# Fitting a nanobody to nuclear transport factor 2 from Giardia intestinalis

This site on nuclear transport factor 2 asks one binder for several kinds of chemistry. It combines a largely hydrophobic patch between helices and a strand, exposed backbone groups that can hydrogen-bond only to a well-aligned partner, and a polar helix face bearing glutamates. A nanobody must cover the nonpolar surface while accommodating the polar groups beside it.

Target sequence: MDPNSLASSFVQHYYSNFCNQATRANVLSLYSPTAQMIFNGTHCRGIEAIQQQLERMSFKTVNIPNPTISAMDLGGRYLVKVSGLLSIDDSNQPIGFAHVFVLGSNNGSFYIEGEIFSFAIN

Starting nanobody: QVQLVESGGGVVQPGRSLRLSCAASGFTFSSYRMGWYRQAPGKQRELVASIIGNDAPINYADSVKGRFTISRDNSKNTMYLQMNSLKPEDTAVYYCARLLPQFGPGGPRADYWGQGTQVTVSS

Here is the predicted structure of the unmutated complex.
């Protein structure tokens, strides 16, 4: 699998669900049972903790118009980094961010083993 | 050892209700997506409903939407399927399944199955 093609497809799918509060919980199907999420320094381990963290996110919409996506094949696992600017809800004040995934694979399917999300505020 | 044990099947008349249970053991139940499948005579096994969290995301087959409700109680390691307004075409063996996480083509895949419980809807 071409890492750049995988990363672009995965990020589009993830954000198409994550960026709207009504569909955000759909991303839970992508996480392994032992996945870890670090969201702005808060550590969540496992599906139950990750679900709770997603539910605590009060913002309704996120707009990420031009993300920069980089990917690296690590011998069957894939490191995916997304960076750029995002806007929360109706705000016209964009915020810098970095969003990193470690994807595992099994029989042609991919899943999240790890994730780090951080706002990068200038 | 992973175990999934279904119960609650039986013979009922059309329009009646049944509630299936799936007792799980041998793994961290709350960390897994779970599903109900069914297999009617002469047919392939099909996904009926799946659930990841206590109340979302939930997915249903079109043939059961509005009639069946999937739920789970993570404190009891148990998943449920409430089947209302049963029809003869709901007659099948119903299986509890543990589902793998995935991104990619195709539907969800199961790595463990229960033995199944028979549901028969007949007049």
């Amino acid at each position: 699998m071409d890492p750049n093609s995988l990363a672009s497809s995965f990020v589009q799918h993830y954000y198409s669900n994550f960026c709207n509060q009504a569909t955000r919980a759909n991303v839970l199907s992508l996480y392994s049972p032992t996945a870890q999420m670090i969201f702005n320094g808060t550590h969540c381990r496992g599906i139950e903790a990750i679900q709770q963290q997603l539910e605590r996110m009060s913002f309704k919409t996120v707009n990420i118009p031009n993300p920069t996506i980089s990917a690296m094949d690590l011998g069957g696992r894939y490191l995916v980094k997304v960076s750029g600017l995002l806007s929360i809800d109706d705000s016209n004040q964009p915020i810098g961010f970095a969003h990193v995934f470690v994807l595992g694979s099994n029989n042609g399917s991919f899943y999240i083993e790890g994730e780090i999300f951080s706002f990068a505020i200038n | 050892q992973v175990q999934l044990v279904e119960s609650g099947g039986g013979v009922v008349q059309p329009g009646r209700s049944l509630r299936l249970s799936c007792a799980a053991s041998g793994f961290t139940f709350s960390s897994y997506r779970m599903g109900w499948y069914r297999q009617a005579p002469g047919k392939q096994r099909e996904l009926v409903a799946s659930i990841i969290g206590n109340d979302a995301p939930i997915n249903y087959a079109d043939s059961v939407k509005g009639r069946f409700t999937i739920s789970r109680d993570n404190s009891k390691n148990t998943m449920y399927l409430q089947m209302n307004s049963l029809k003869p075409e709901d007659t099948a063996v119903y299986y509890c399944a543990r589902l793998l996480p995935q991104f990619g083509p195709g539907g969800p895949r199961a790595d463990y199955w229960g033995q199944g419980t028979q549901v028969t809807v007949s007049s």

Positions count from 1 along these sequences, not by Kabat or IMGT. All structures are predicted, and designs are ranked by a computational score, not by experiment. Each trial edits the best design so far and is compared with it. In close-ups, the old side chain is gray, the new one orange and the target's residues blue.

## Trial 1: S30T and P57A

The binder's S30, in CDR1, hydrogen-bonded to target E48, while its P57, in CDR2, packed on target A25, N26 and L28. Replacing both ranked far better and set a new best.

T30 packed on E48 without the hydrogen bond, and A57 barely reached A25 and N26. Binder N54 gained a backbone hydrogen bond to target Q51, binder A56 packed on Q51, and binder D55 was no longer close to the like charge of target E55. Removing proline may have let CDR2 settle differently, although neither edit was isolated.

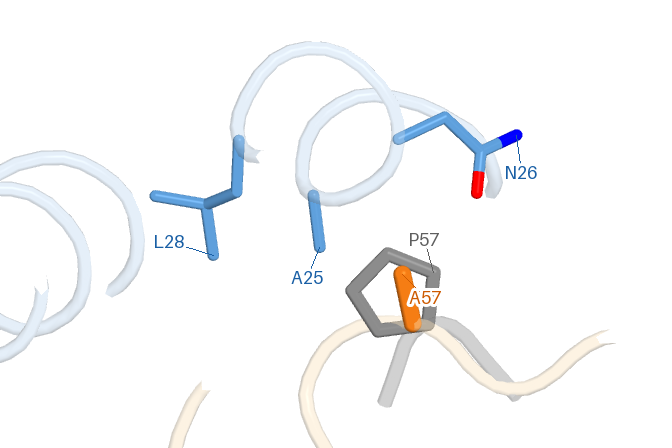
P57A is shown with target A25, N26 and L28. In every panel, a dashed line is a polar contact in that particular model; only those that persist from model to model count as bonds in the text.

## Trial 2: F103S

In CDR3, the binder's F103 packed on target L6, S9, F10, H13 and F110, and its backbone hydrogen-bonded to that of F110. Serine here ranked far worse.

No confident pose was predicted. Serine can offer the same backbone groups, so the likely loss is the large nonpolar ring that filled this patch.

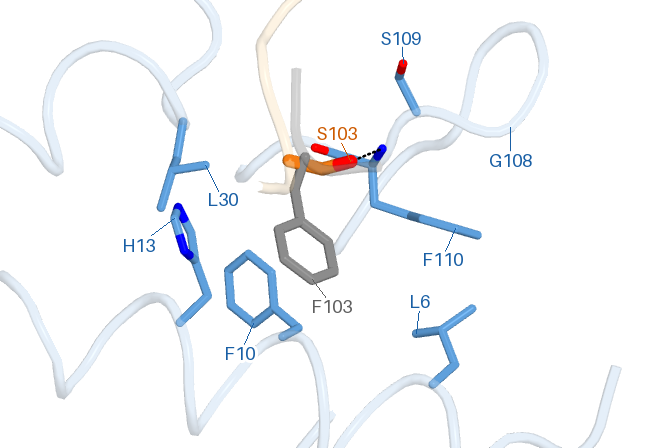
F103S is shown with target L6, F10, H13, L30, G108, S109 and F110.

## Trial 3: Q102P and R109K

The binder's Q102 shared a backbone-to-backbone hydrogen bond with target S29. Its R109, also in CDR3, hydrogen-bonded to target S109 and the backbone of N106 and N107. The double variant ranked far worse.

It had no confident pose. Proline restricts the backbone and lysine has fewer hydrogen-bond donors than arginine, but this trial alone cannot separate their effects.

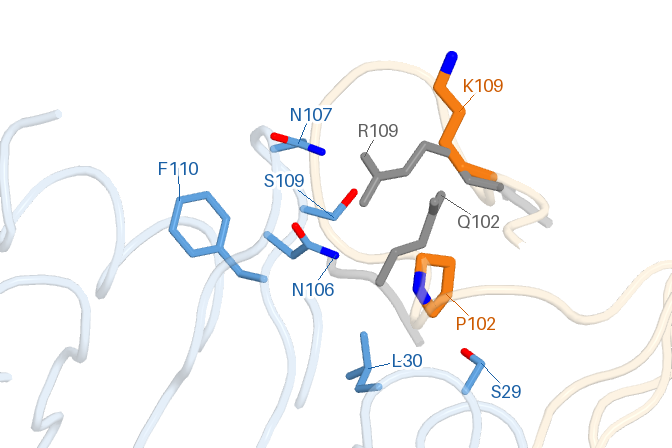
Q102P and R109K are shown with target S29, L30, N106, N107, S109 and F110.

## Trial 4: A56V

The binder's A56, in CDR2, packed on target Q51. Valine ranked better and became the new best.

V56 packed on target A25 instead. Its branched hydrocarbon side chain plausibly reaches a nonpolar partner that suits it better than glutamine suited alanine.

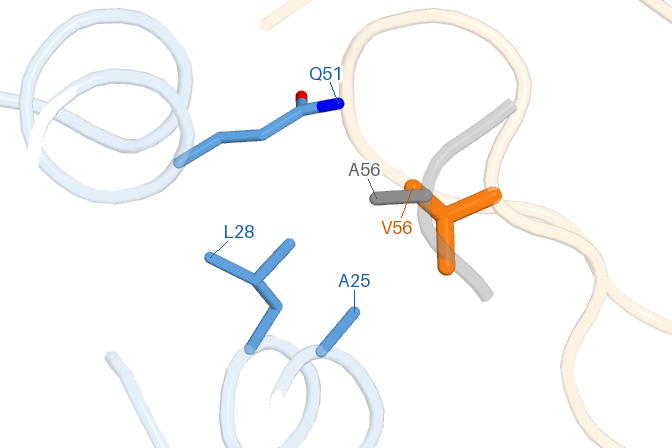
A56V is shown with target A25, L28 and Q51.

## Trial 5: Q102P

This edit changed only the binder's Q102, whose backbone paired with that of target S29. It ranked far worse.

No confident pose emerged, so proline is enough to reproduce the outcome of trial 3. Its ring removes the backbone NH and limits rotation, either of which could disrupt the pairing with S29 and misplace the neighboring binder F103.

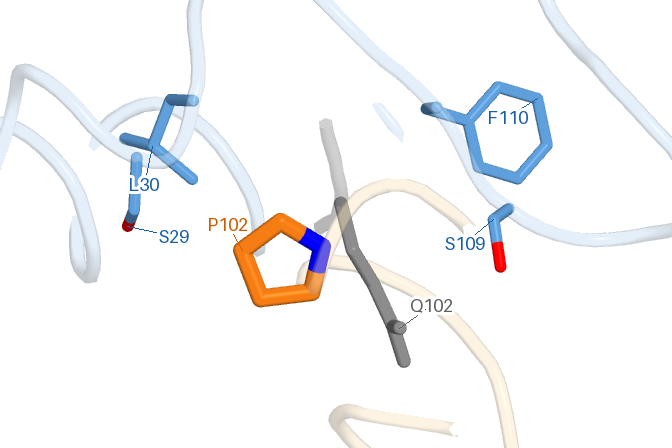
Q102P is shown with target S29, L30, S109 and F110.

## Trial 6: I58V and F103K

The binder's I58, in CDR2, only grazed target A25, N26 and S29, whereas its F103 occupied the hydrophobic patch. Changing both ranked far worse.

The variant lacked a confident pose. Lysine is the likelier cause, since it would bring a charge against target L6, F10 and F110, though a contribution from I58V cannot be excluded.

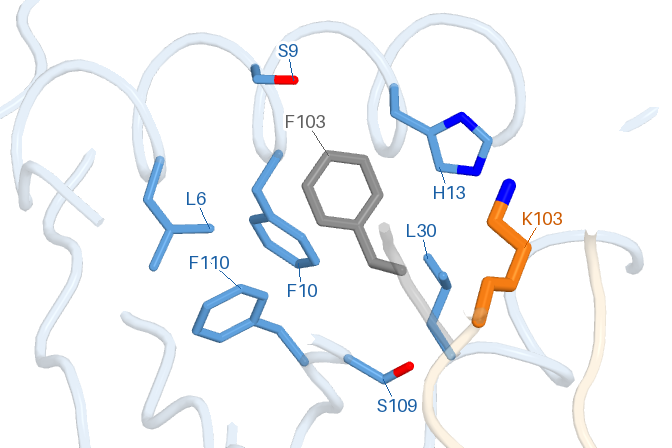
F103K is shown with target L6, S9, F10, H13, L30, S109 and F110, with the variant laid onto the earlier design's pose.

## Trial 7: N54H and P101F

The binder's N54 made a backbone hydrogen bond to target Q51, and its P101, in CDR3, packed on target Y31, S32, P33 and Y111. This pair ranked far worse.

There was no confident pose. Phenylalanine may be too large for the space that proline occupied, and it would not brace CDR3 in the same way. The histidine may also have contributed.

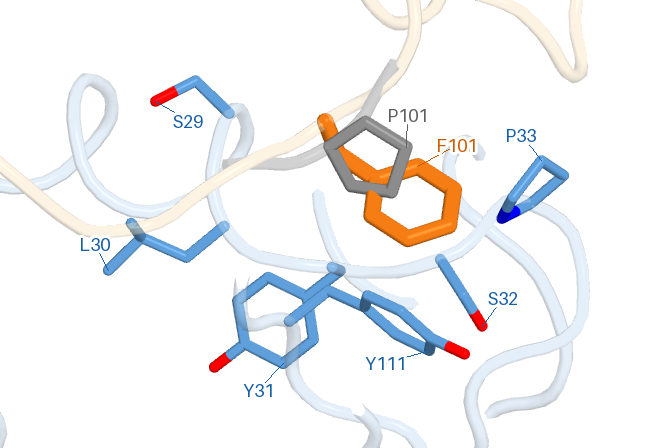
P101F is shown with target S29, L30, Y31, S32, P33 and Y111.

## Trial 8: Y32L and N54H

The binder's Y32, in CDR1, packed on target P33, and its N54 had the backbone hydrogen bond to target Q51. The variant ranked far worse.

L32 and H54 preserved both contacts. Binder T30 and D55 gained hydrogen bonds to target E48 and Q51, respectively, with D55 again near target E55. Binder S31 left target P33, and binder R109 lost its bond to target S109. An aromatic ring may suit P33 better than leucine does, but these mixed changes do not clearly explain the drop.

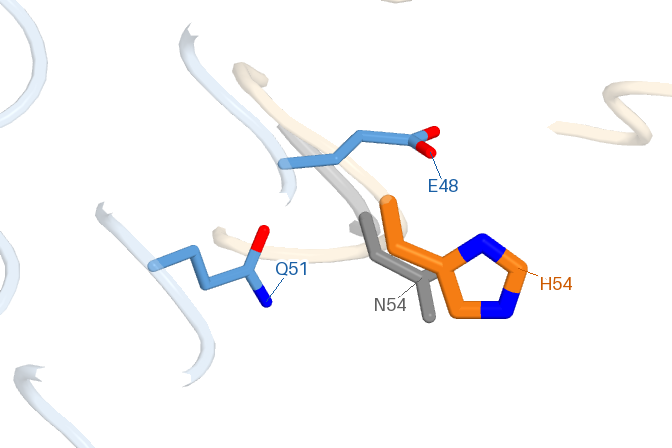
N54H is shown with target E48 and Q51.

## Trial 9: S31L and F103M

The binder's S31, in CDR1, rested on target P33, while its F103 packed in the patch around target F10 and F110. Substituting both ranked far worse.

No pose was confident. Methionine is nonpolar but lacks a flat, rigid ring, so the patch may need shape as well as hydrophobicity. The accompanying leucine leaves that inference tentative.

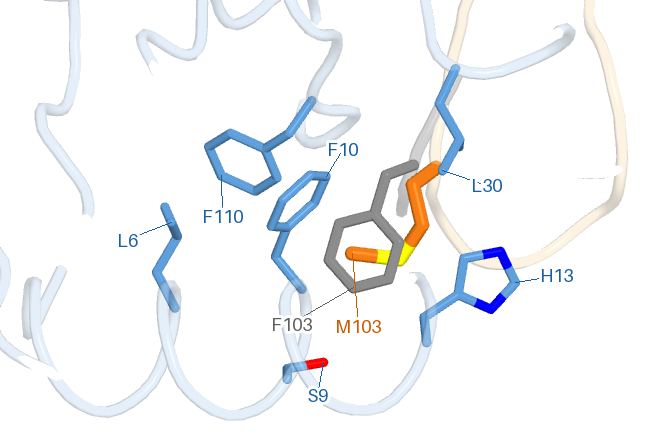
F103M is shown with target L6, S9, F10, H13, L30 and F110.

## Trial 10: N54S and V56Q

In the binder's CDR2, N54 made its backbone hydrogen bond to target Q51 and V56 packed on target A25. The two edits ranked worse.

S54 and Q56 kept those interactions, so the contacts do not account for the result. A polar, flexible glutamine may suit A25 less well than valine, but its effect was not isolated.

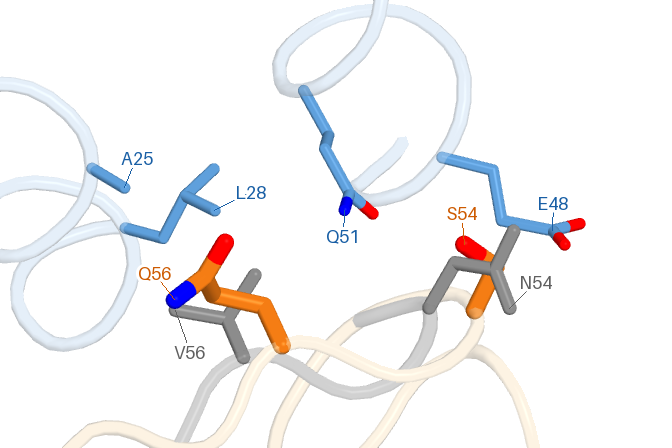
V56Q and N54S are shown with target A25, L28, E48 and Q51.

## Trial 11: L100V and R109K

The binder's L100, in CDR3, barely touched target N106. Its R109 packed on target N107 and hydrogen-bonded to S109 and the backbone of N106. The variant ranked about the same, leaving the best unchanged.

V100 had no steady target contact, and K109 retained only the bond to S109. Binder D55 gained a hydrogen bond to target Q51 while approaching target E55. The lost contacts seem to matter little, unless these gains offset them.

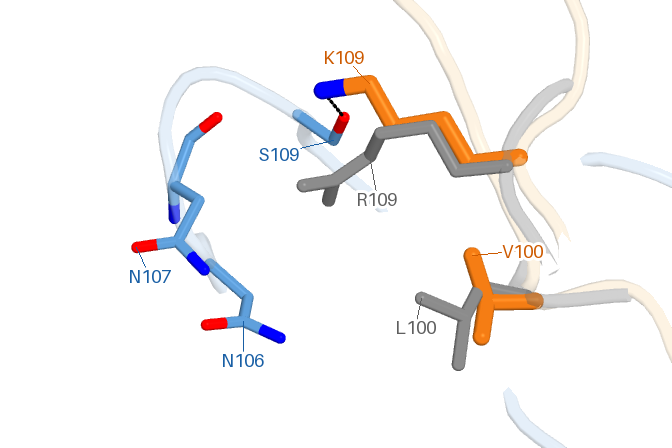
R109K and L100V are shown with target N106, N107 and S109.

## Trial 12: T30S and R33W

In the binder's CDR1, T30 packed on target E48 and R33 on target S29. Replacing both ranked far worse.

The prediction gave no confident pose. Serine had already occupied binder position 30 in the starting design, which makes tryptophan the stronger suspect. Its rigid rings may not fit where arginine could bend alongside S29.

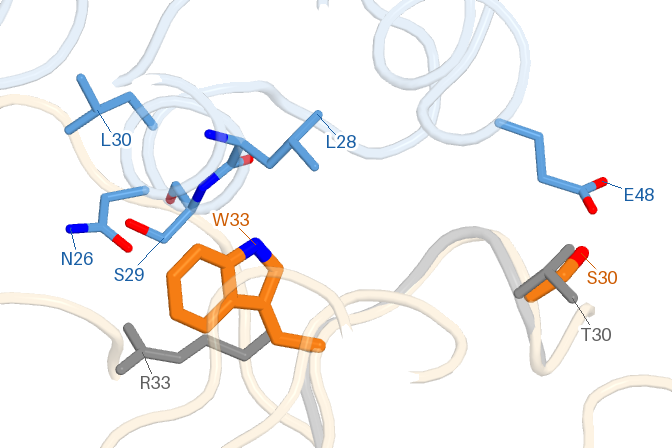
R33W and T30S are shown with target N26, L28, S29, L30 and E48, with the variant laid onto the earlier design's pose.

## Trial 13: S31L

The binder's S31 packed on target P33. Leucine alone ranked worse.

L31 still touched P33, but binder V56 lost its packing on target A25 and binder R109 its hydrogen bond to target S109. The extra bulk may shift the whole nanobody slightly. This milder result suggests that F103M contributed to the lost pose in trial 9.

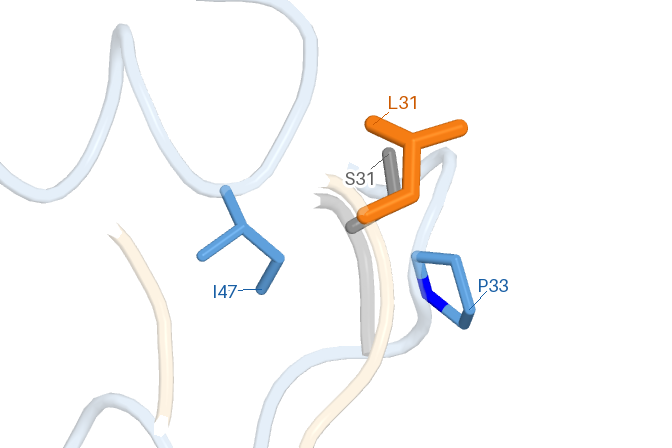
S31L is shown with target P33 and I47.

## Trial 14: G53S

The binder's G53, in CDR2, made only slight contact with target I47 and Q51. Serine ranked far worse.

No confident pose remained, which such slight contacts do not explain. There may be no room for a side chain, or the loop may need a backbone conformation that glycine adopts most easily.

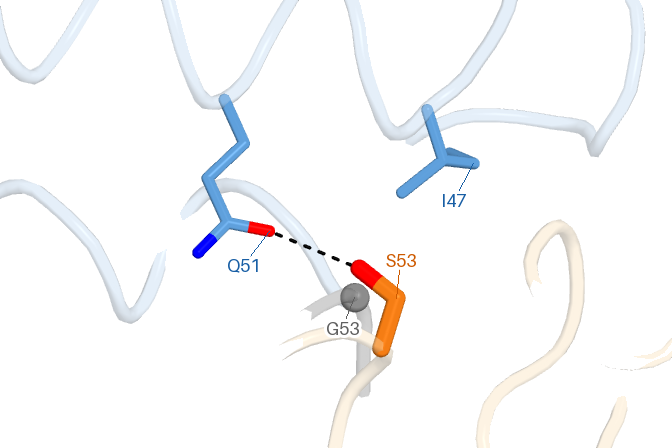
G53S is shown with target I47 and Q51.

## Trial 15: T30S and N54T

The binder's T30 packed on target E48, and its N54 engaged target Q51 through a backbone hydrogen bond. The pair ranked better and became the new best.

S30 still packed on E48. T54 kept the backbone bond, added another hydrogen bond to Q51 and packed on E48. Binder D55 also bonded to Q51, despite lying near target E55, and the binder's framework N74 bonded to E48. Threonine's hydroxyl and methyl groups plausibly suit this polar helix face, though neither edit was tested alone.

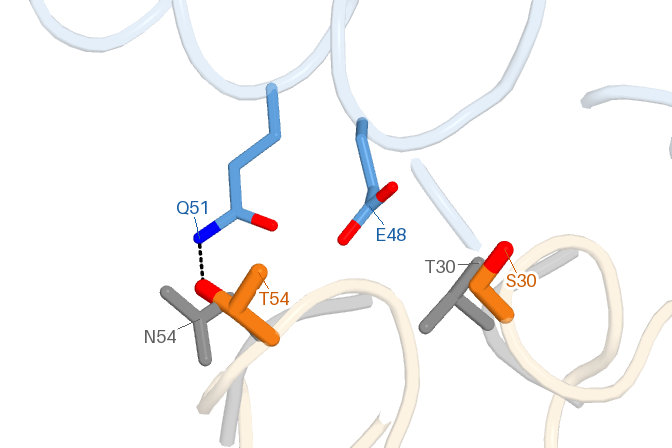
N54T and T30S are shown with target E48 and Q51.

## Trial 16: R33Y and Q102P

Both original binder residues met target S29, R33 by packing and Q102 through a backbone hydrogen bond. The variant ranked far worse.

It had no confident pose. Because Q102P alone had that effect in trial 5, the result says little about tyrosine at binder position 33.

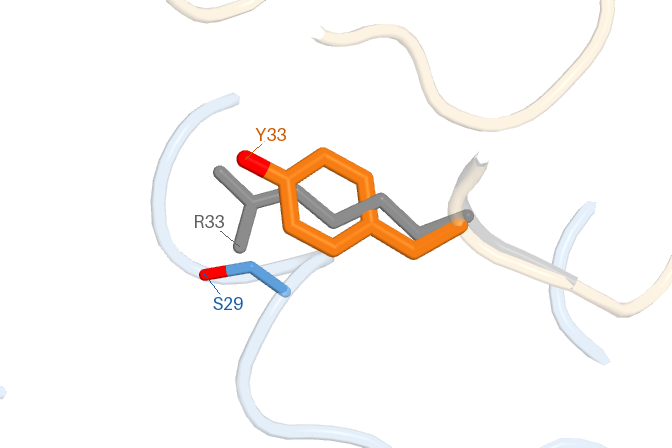
R33Y is shown with target S29, with the variant laid onto the earlier design's pose.

## Trial 17: S31A

The binder's S31 lay against target P33. Alanine ranked about the same, and the best was unchanged.

A31 preserved the packing. Taken with the leucine result, this suggests that small size matters more here than the hydroxyl.

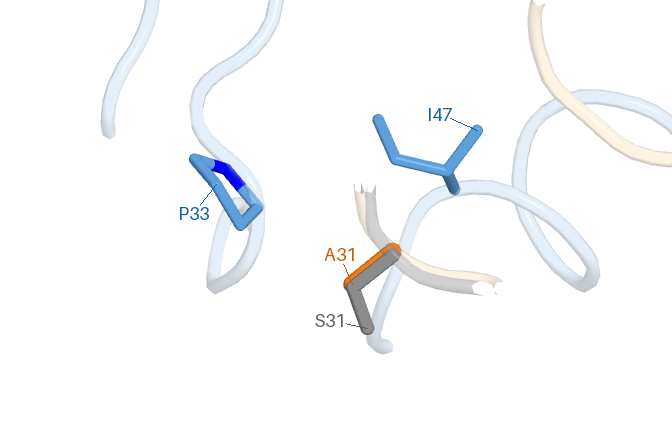
S31A is shown with target P33 and I47.

## What this target wants from a binder

The overall best came from trial 15. It ranked far better than the start, has a confidently predicted interface, and differs by N54T, A56V and P57A, all in CDR2.

Final nanobody: QVQLVESGGGVVQPGRSLRLSCAASGFTFSSYRMGWYRQAPGKQRELVASIIGTDVAINYADSVKGRFTISRDNSKNTMYLQMNSLKPEDTAVYYCARLLPQFGPGGPRADYWGQGTQVTVSS

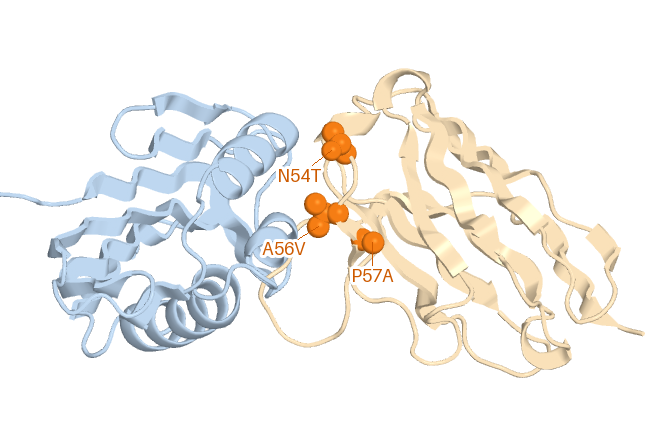
The whole final complex is shown with the target pale blue, the binder pale orange and the side chains that differ from the start as orange spheres.

The predictions favor an interface anchored by the binder's CDR3: compact P101 against target Y31, S32, P33 and Y111, a backbone at Q102 able to pair with target S29, and aromatic F103 in the hydrophobic patch.

In the binder's CDR2, they favor glycine at 53, threonine at 54 beside target E48 and Q51, and nonpolar I52 and V56, which both pack on target L28 and reach I47 and A25, respectively. Alanine at 57 accompanied the first rise in rank. In CDR1, the favored arrangement is a small residue at 31 and Y32 against target P33, with R33 on target S29. Binder positions 100 and 109 appear more tolerant, and the best design accommodates binder D55 near target E55.

The clearest binder changes to avoid are serine at 103 or 53, proline at 102 and leucine at 31. Paired edits also argue, less firmly, against lysine or methionine at 103, phenylalanine at 101, histidine at 54, glutamine at 56, leucine at 32 and tryptophan at 33.